User: The target is an MBL fold metallo-hydrolase, and the binder is a nanobody. Where do they meet?

Target sequence: MTITFLGTGTSQGVPVIACDCAVCHSQDPKDQRLRTSILISTNEQNIVIDTGPDFRQQMLRENVQRLDAVVFTHEHKDHVAGMDDIRAFNFKQKEDMNVFATDRVQEAIKREFPYIFSENKYPGVPLVRLNTISNQPFDINGIEFTPIDVMHYKMPVYGFRIKDFSYITDCNYIPPKEKDKIRGTKVLVIDALRKEKHISHFNLEEAIALIKEMEVEQAYLIHISHLFGKYADEMPKLPDGIELAYDGLKLTI

Starting nanobody: QVQLVETGGGLVQPGGSLRLSCTASGFTFSFSGMNWVRQAPGKGLEWLSSIRGSGHYTLYADSVKGRFTISRDNAKNTLYLQMNSLQPDDTAVYFCAKAEPGEPLTVIAYWGQGTQVTVSS

This is the structural model for those sequences.
Amino acid sequence: MTITFLGTGTSQGVPVIACDCAVCHSQDPKDQRLRTSILISTNEQNIVIDTGPDFRQQMLRENVQRLDAVVFTHEHKDHVAGMDDIRAFNFKQKEDMNVFATDRVQEAIKREFPYIFSENKYPGVPLVRLNTISNQPFDINGIEFTPIDVMHYKMPVYGFRIKDFSYITDCNYIPPKEKDKIRGTKVLVIDALRKEKHISHFNLEEAIALIKEMEVEQAYLIHISHLFGKYADEMPKLPDGIELAYDGLKLTI
Amino acid sequence: QVQLVETGGGLVQPGGSLRLSCTASGFTFSFSGMNWVRQAPGKGLEWLSSIRGSGHYTLYADSVKGRFTISRDNAKNTLYLQMNSLQPDDTAVYFCAKAEPGEPLTVIAYWGQGTQVTVSS
Repeated sequence: MTITFLGTGTSQGVPVIACDCAVCHSQDPKDQRLRTSILISTNEQNIVIDTGPDFRQQMLRENVQRLDAVVFTHEHKDHVAGMDDIRAFNFKQKEDMNVFATDRVQEAIKREFPYIFSENKYPGVPLVRLNTISNQPFDINGIEFTPIDVMHYKMPVYGFRIKDFSYITDCNYIPPKEKDKIRGTKVLVIDALRKEKHISHFNLEEAIALIKEMEVEQAYLIHISHLFGKYADEMPKLPDGIELAYDGLKLTI
Repeated sequence: QVQLVETGGGLVQPGGSLRLSCTASGFTFSFSGMNWVRQAPGKGLEWLSSIRGSGHYTLYADSVKGRFTISRDNAKNTLYLQMNSLQPDDTAVYFCAKAEPGEPLTVIAYWGQGTQVTVSS
């Protein structure tokens, strides 16, 4: 199973539009962070978690030739706004795109992209097959996803466990029962927005504490803001077993 | 039991090259940061280079930057140090070292026995 980090940045990305800070002016490509999303490649299938505003650029950068499914964590714009671009795969593959989302996320997608779900569809609109998920394991073509029901301030969102890999973004609190789904994971991806506390995301200290509590030996930090610091400055400071993700990073699991 | 075994040391002429290897066992190699450290005759320990478990991040001391290259093969549980443009002051015992889990990358939990590198005419 290969995990590709399509984007590792906040809702604003890095650099932030009109920002003068040293991180936003960095020449290091690892300080250029598209909105958070991952590609899972296994059993000759490609599954994307979240189609944010950079989805088209991310698919082009990784030269993705086939997409088998899309899974959504939640309905914020930085996670859904690029969904229209799945139409390229409809044309190439001559089939509907399977989208896996909660009822709440599906309602938000229907509001954002009403033309996709209209009875009188314009030719060439994206073709989507909605598959409803809940806080129960579900299957995508022989690949089992276990939802991890977490909090983004007052909003419930999903992380996902696939075998020995756990992916959680946009999170500031994990209920104890949901932590049991993380136990024994070999690799954890978790959000760490910045050094200072934030109402809806883990900060660095909180993410490290969670990784240690779960006894995870290898973790990657995602959803990074310009307030976190430069990759080159921060990587040597992180505890062994914890790394900053960056756009284009690939893991074999 | 953690074991780190260095090989590839020896005698080399000034300007020459050597590749050191370190075979690791007793832990999940791909999850651990690794280091190279040397000790010249009559000197203290000098940290040279580090690499994170993923292999996607490396760090070098200024004294070896541009001449030495750290790498790892996680499928073979092997750490490498490619040393180019060797000079007599590179003469030392070279140690492979395992990072301490939960600590900064350069904090060392376990050491190998070392391999001797001698740069001499």

Reply: The site centres on the target loop from L238 to G241, with neighbouring helices, strands and loops. Nanobody CDR1 and CDR3 meet target D240, CDR1 also reaches target E217 and Q218, and CDR2 lies against target M235 and E243. Numbering is sequential along each chain, not by an antibody scheme. All structures and outcomes here are computed predictions, unchecked by experiment.

User: With that as the baseline, what do the nanobody replacements F31Q and R52K do?

Reply: They cause a large predicted loss. In the baseline, F31 in CDR1 rests on target K186, E217 and Q218, while R52 in CDR2 hydrogen-bonds to the target backbone at M235, L238, P239 and I242. The new design has no reliable placement. Lysine probably cannot reproduce arginine's spread of hydrogen bonds, though losing the aromatic ring may also matter.

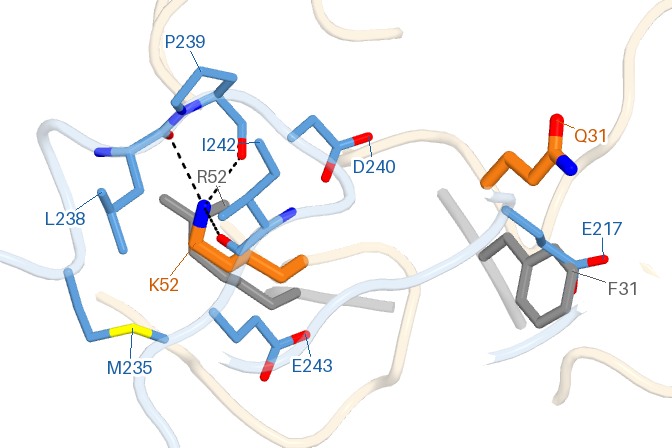
R52K and F31Q near target E217, M235, L238 and E243, with old side chains gray, new ones orange and target residues blue. Only one of the repeated predictions is pictured each time, with dashes for its possible hydrogen bonds; only those that persist from model to model count as bonds in the text.

User: What about G33K with P101R?

Reply: Predicted binding is far weaker. G33 in CDR1 hydrogen-bonds through its backbone to target D240, which P101 in CDR3 only grazes. Positive charges might seem suited to an aspartate, but no dependable complex emerges, perhaps because long side chains lack room here.

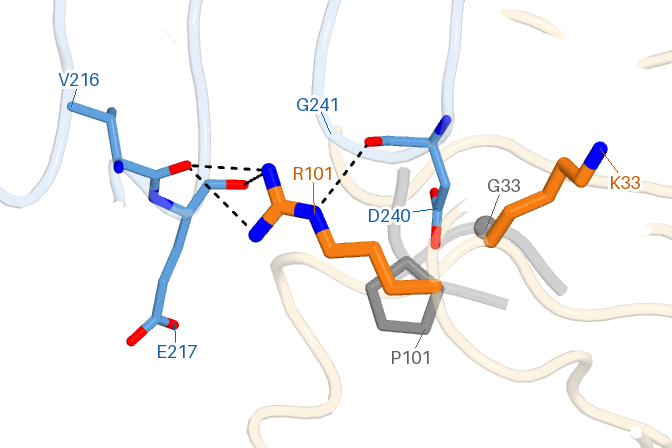
P101R and G33K beside target V216, E217, D240 and G241.

User: And G33V with G102S?

Reply: This pair is predicted to be severely damaging. Both glycines use their backbones to bond to target D240, and without them the nanobody's position is uncertain. Added side chains could crowd that approach or alter the loops' shapes.

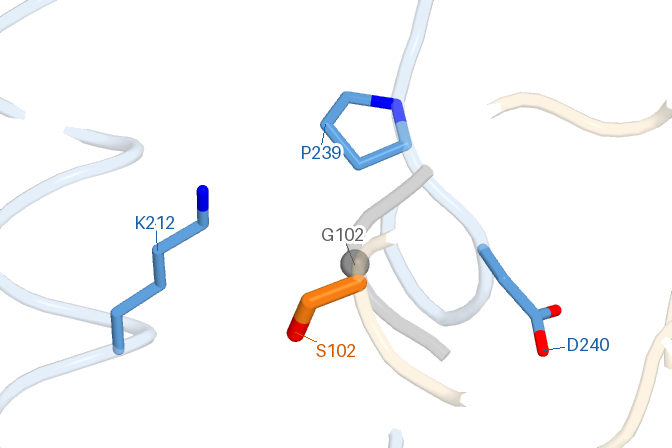
G102S beside target K212, P239 and D240.

User: How does Y57K with L59D fare?

Reply: It brings a large predicted loss. In CDR2, Y57 lies against target Y231, M235 and P236, and L59 brushes P236. The new contacts cannot be trusted, but charged groups plausibly suit this largely nonpolar helical patch poorly.

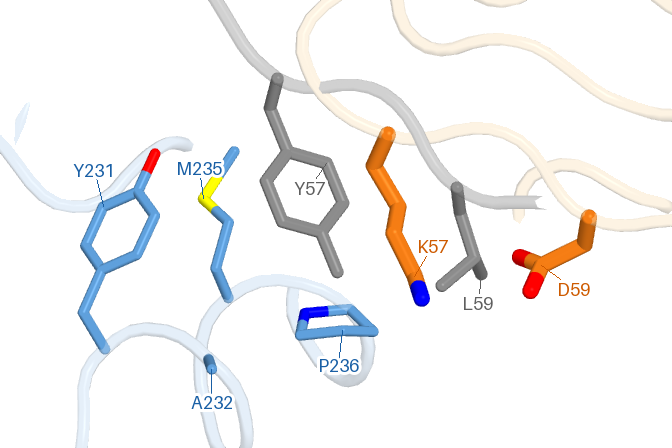
Y57K and L59D near target Y231, M235 and P236.

User: What happens with G33Y and G102N?

Reply: Predicted binding is much weaker. The glycines that bond to target D240 give way to a ring and an amide, and no clear arrangement results. Crowding by tyrosine is a reasonable guess, but the two effects cannot be separated.

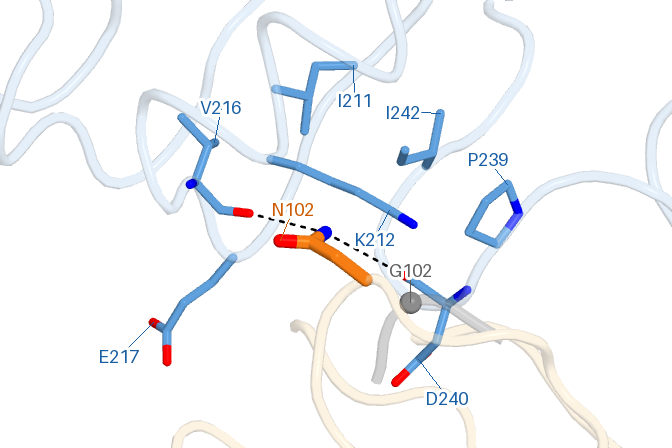
G102N among target I211, K212, V216 and D240.

User: And S30N with L59I?

Reply: These are predicted to be tolerated, with essentially no change, so the baseline stays. Before and after, nanobody position 30 only skims target Q218, and position 59 skims target P236. Such marginal contacts probably leave room for similar side chains. The backbone hydrogen bond from nanobody S54 to target E243 disappears without evident net cost.

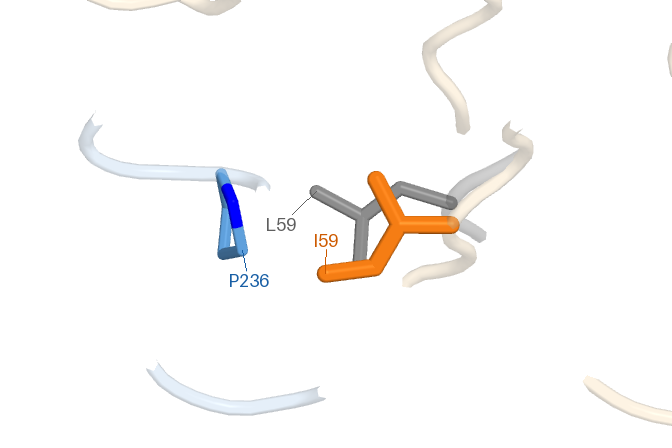
L59I next to target P236.

User: What does G33Y do alongside H56W?

Reply: The predicted loss is large. In the baseline, H56 in CDR2 contacts target Y246 and L249 and bonds to the backbone of K250. This design cannot be placed with confidence. Tyrosine may obstruct the approach to target D240, although the tryptophan could contribute too.

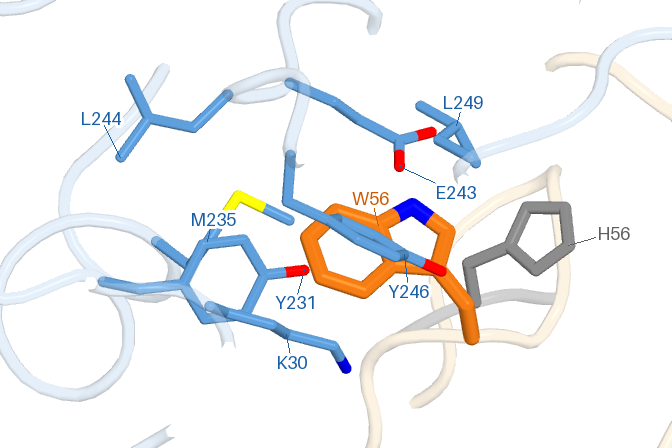
H56W laid onto the baseline pose, near target Y231, E243, Y246 and L249.

User: How about F31W with Y57I?

Reply: This is predicted to be advantageous and becomes the baseline. W31 keeps the contacts with target K186, E217 and Q218 and adds V187, presumably through its broader ring. I57 stays on target M235 and P236 but gives up Y231.

Elsewhere, nanobody R52 now forms a salt bridge with target E243, while nanobody S54 loses its hydrogen bonds to that residue. The nanobody's G102 backbone gains a bond to target K212. Neither replacement can take the credit alone.

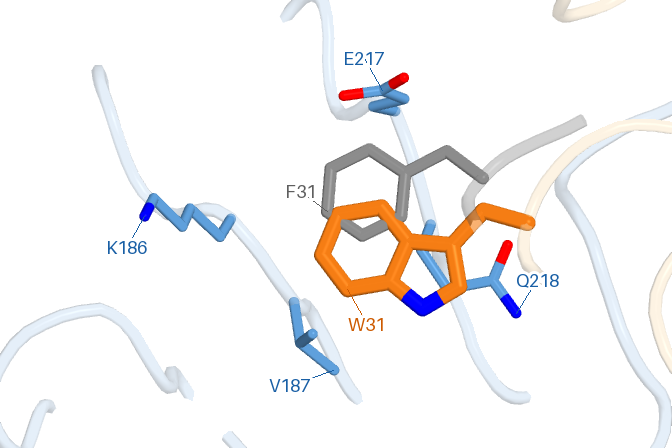
F31W against target K186, V187, E217 and Q218.

User: What do G33S and E100S do?

Reply: Predicted binding is stronger, and both carry forward. S33 keeps the backbone bond to target D240 and adds another through its small hydroxyl side chain. Nanobody position 100 only grazes D240 either way, but removing a negative charge near an aspartate may ease repulsion. Either could explain the gain, which comes despite losing the bond from nanobody G102 to target K212.

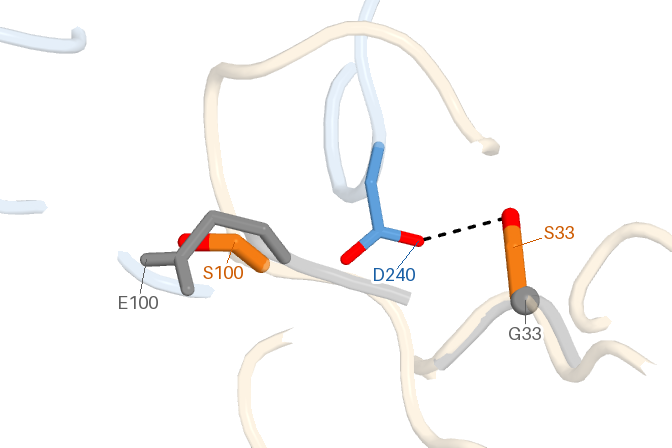
G33S and E100S around target D240.

User: And H56M with G102R?

Reply: The pair gives a predicted gain and becomes the baseline. H56 has by now no consistent target contact, whereas M56 rests on target Y246. R102 preserves the backbone bond to target D240, lies along target I211, K212 and E215, and hydrogen-bonds to the backbone of V216. Its long stem and polar tip seem to use surface that glycine cannot reach, though methionine may share the credit.

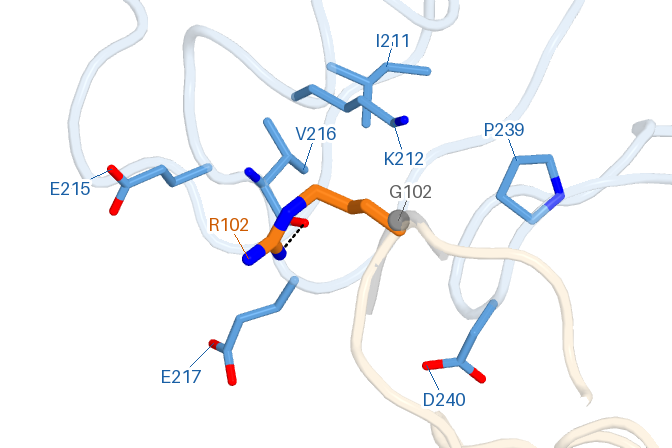
G102R among target I211, K212, E215, V216 and D240.

User: What about R52F with E103V?

Reply: They are predicted to be highly damaging. In the baseline, R52 bonds to the target backbone at L238, P239 and I242 and pairs with E243. E103 in CDR3 has a salt bridge to target K212 and a backbone bond to D240. Nonpolar side chains cannot supply those charge pairs, which may explain why no convincing complex forms.

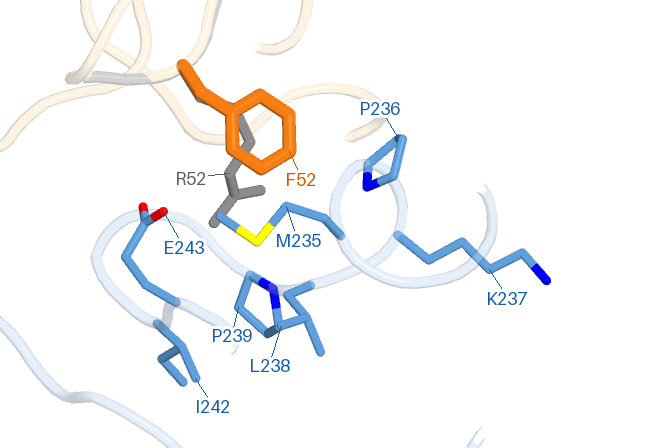
R52F laid onto the baseline pose, near target M235, L238, P239, I242 and E243.

User: What if S33G and R102G restore both glycines?

Reply: Predicted binding is weaker, so S33 and R102 stay. The backbone bonds to target D240 survive, but serine's side-chain bond goes, as do arginine's contacts with target I211, K212, E215 and V216. These side chains therefore appear useful as a pair, with their individual shares unresolved.

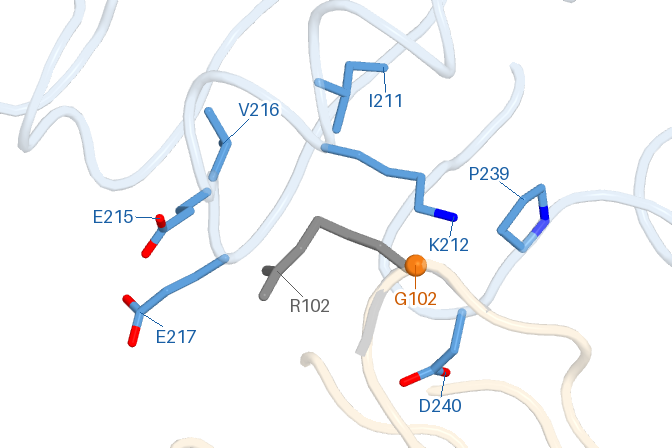
R102G near target I211, K212, E215, V216 and D240.

User: How does R52K with E103S fare?

Reply: A large predicted loss follows, with no trustworthy placement. Lysine keeps the charge but lacks the flat, branched tip with which arginine bonds to the target backbone. Serine, meanwhile, cannot form a salt bridge with target K212. Either could be responsible.

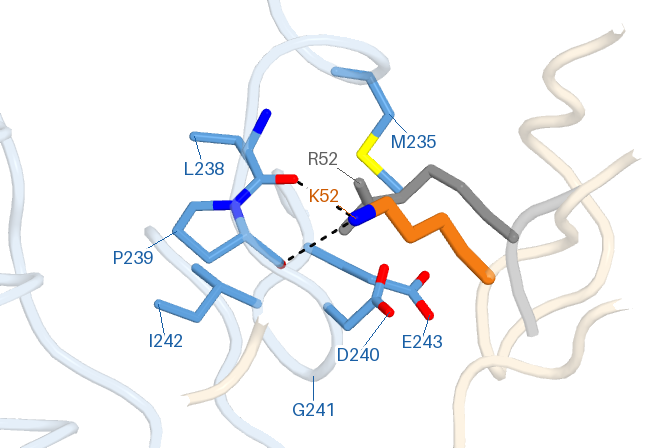
R52K beside target M235, L238, P239, I242 and E243.

User: And R52L with S100K?

Reply: Predicted binding is far weaker. Leucine could in principle cover target M235 and L238, but it offers none of arginine's polar bonds, and the resulting geometry is uncertain. Since S100 hardly meets target D240, losing R52 seems the likelier cause.

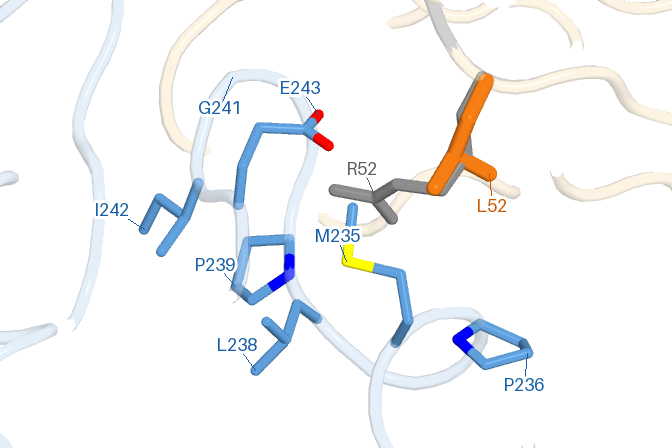
R52L laid onto the baseline pose, near target M235, L238, I242 and E243.

User: What do W31F and R102L do?

Reply: They are predicted to be damaging, and the baseline holds. F31 contacts target V187, E217 and Q218 but loses K186. L102 keeps the backbone bond to target D240 and touches I211, K212 and I242, yet loses E215 and the bond to V216. The salt bridge from nanobody E103 to target K212 also goes. Leucine's nonpolar contact apparently does not offset these combined losses.

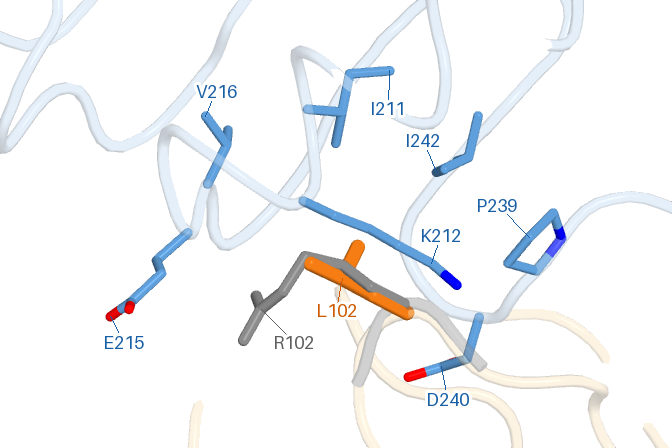
R102L among target I211, K212, D240 and I242.

User: What happens with S33R and L59D?

Reply: The predicted loss is severe. Arginine replaces the small serine bonded to target D240, and aspartate puts a charge where leucine brushes target P236. The nanobody finds no reliable position. Crowding at position 33 would fit the earlier designs, but L59D also appears in an earlier large loss.

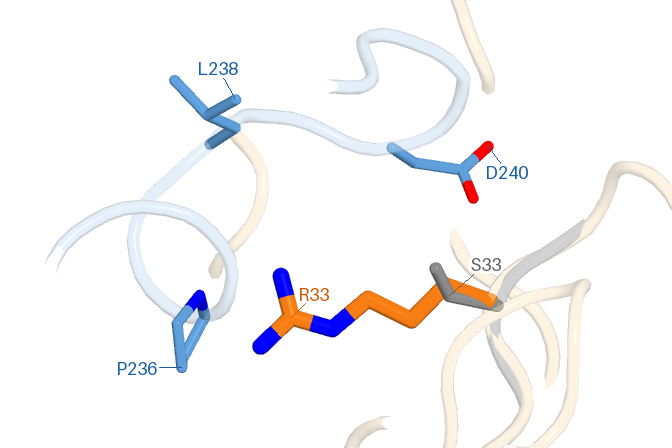
S33R laid onto the baseline pose, near target P236, L238 and D240.

User: And R52M with P104L?

Reply: Predicted binding is much weaker. Methionine is long and flexible but cannot replace R52's bonds to the target backbone or its salt bridge with target E243. Nanobody P104 has no lasting target contact, although replacing proline could reshape CDR3. With no dependable complex, both explanations remain inferences.

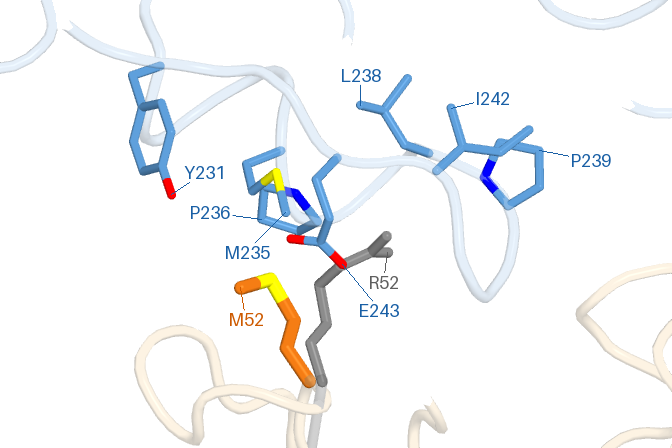
R52M laid onto the baseline pose, near target M235, L238, P239, I242 and E243.

User: Which design is best overall?

Reply: It is the one carrying F31W, G33S, H56M, Y57I, E100S and G102R. Its predicted binding is far stronger than the starting nanobody's, and its interface is modelled with confidence.

Final nanobody: QVQLVETGGGLVQPGGSLRLSCTASGFTFSWSSMNWVRQAPGKGLEWLSSIRGSGMITLYADSVKGRFTISRDNAKNTLYLQMNSLQPDDTAVYFCAKASPREPLTVIAYWGQGTQVTVSS

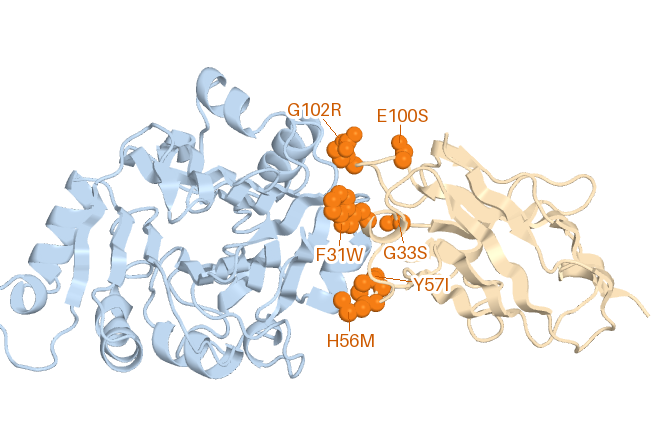
The whole final complex, with the target pale blue, the nanobody pale orange and side chains that differ from the start as orange spheres.

User: What does this target want from a binder?

Reply: The predictions favor surrounding target D240 with backbone hydrogen bonds from nanobody positions 33, 102 and 103. At 33, they favor a small side chain, with serine able to add its own bond. At 102, they favor arginine reaching across target I211, K212 and E215 to the V216 backbone. They also favor keeping nanobody R52 against the target backbone and E243, and nanobody E103 opposite target K212.

Around this polar centre, the favored nanobody has a broad aromatic ring at 31 over target K186, V187, E217 and Q218, nonpolar side chains at 56 and 57 against target Y246, M235 and P236, and a neutral serine at 100.

Because replacements come in pairs, these individual preferences are inferred. The predictions argue against charging positions 57 and 59 together and, most consistently, against replacing R52 or putting anything larger than serine at 33.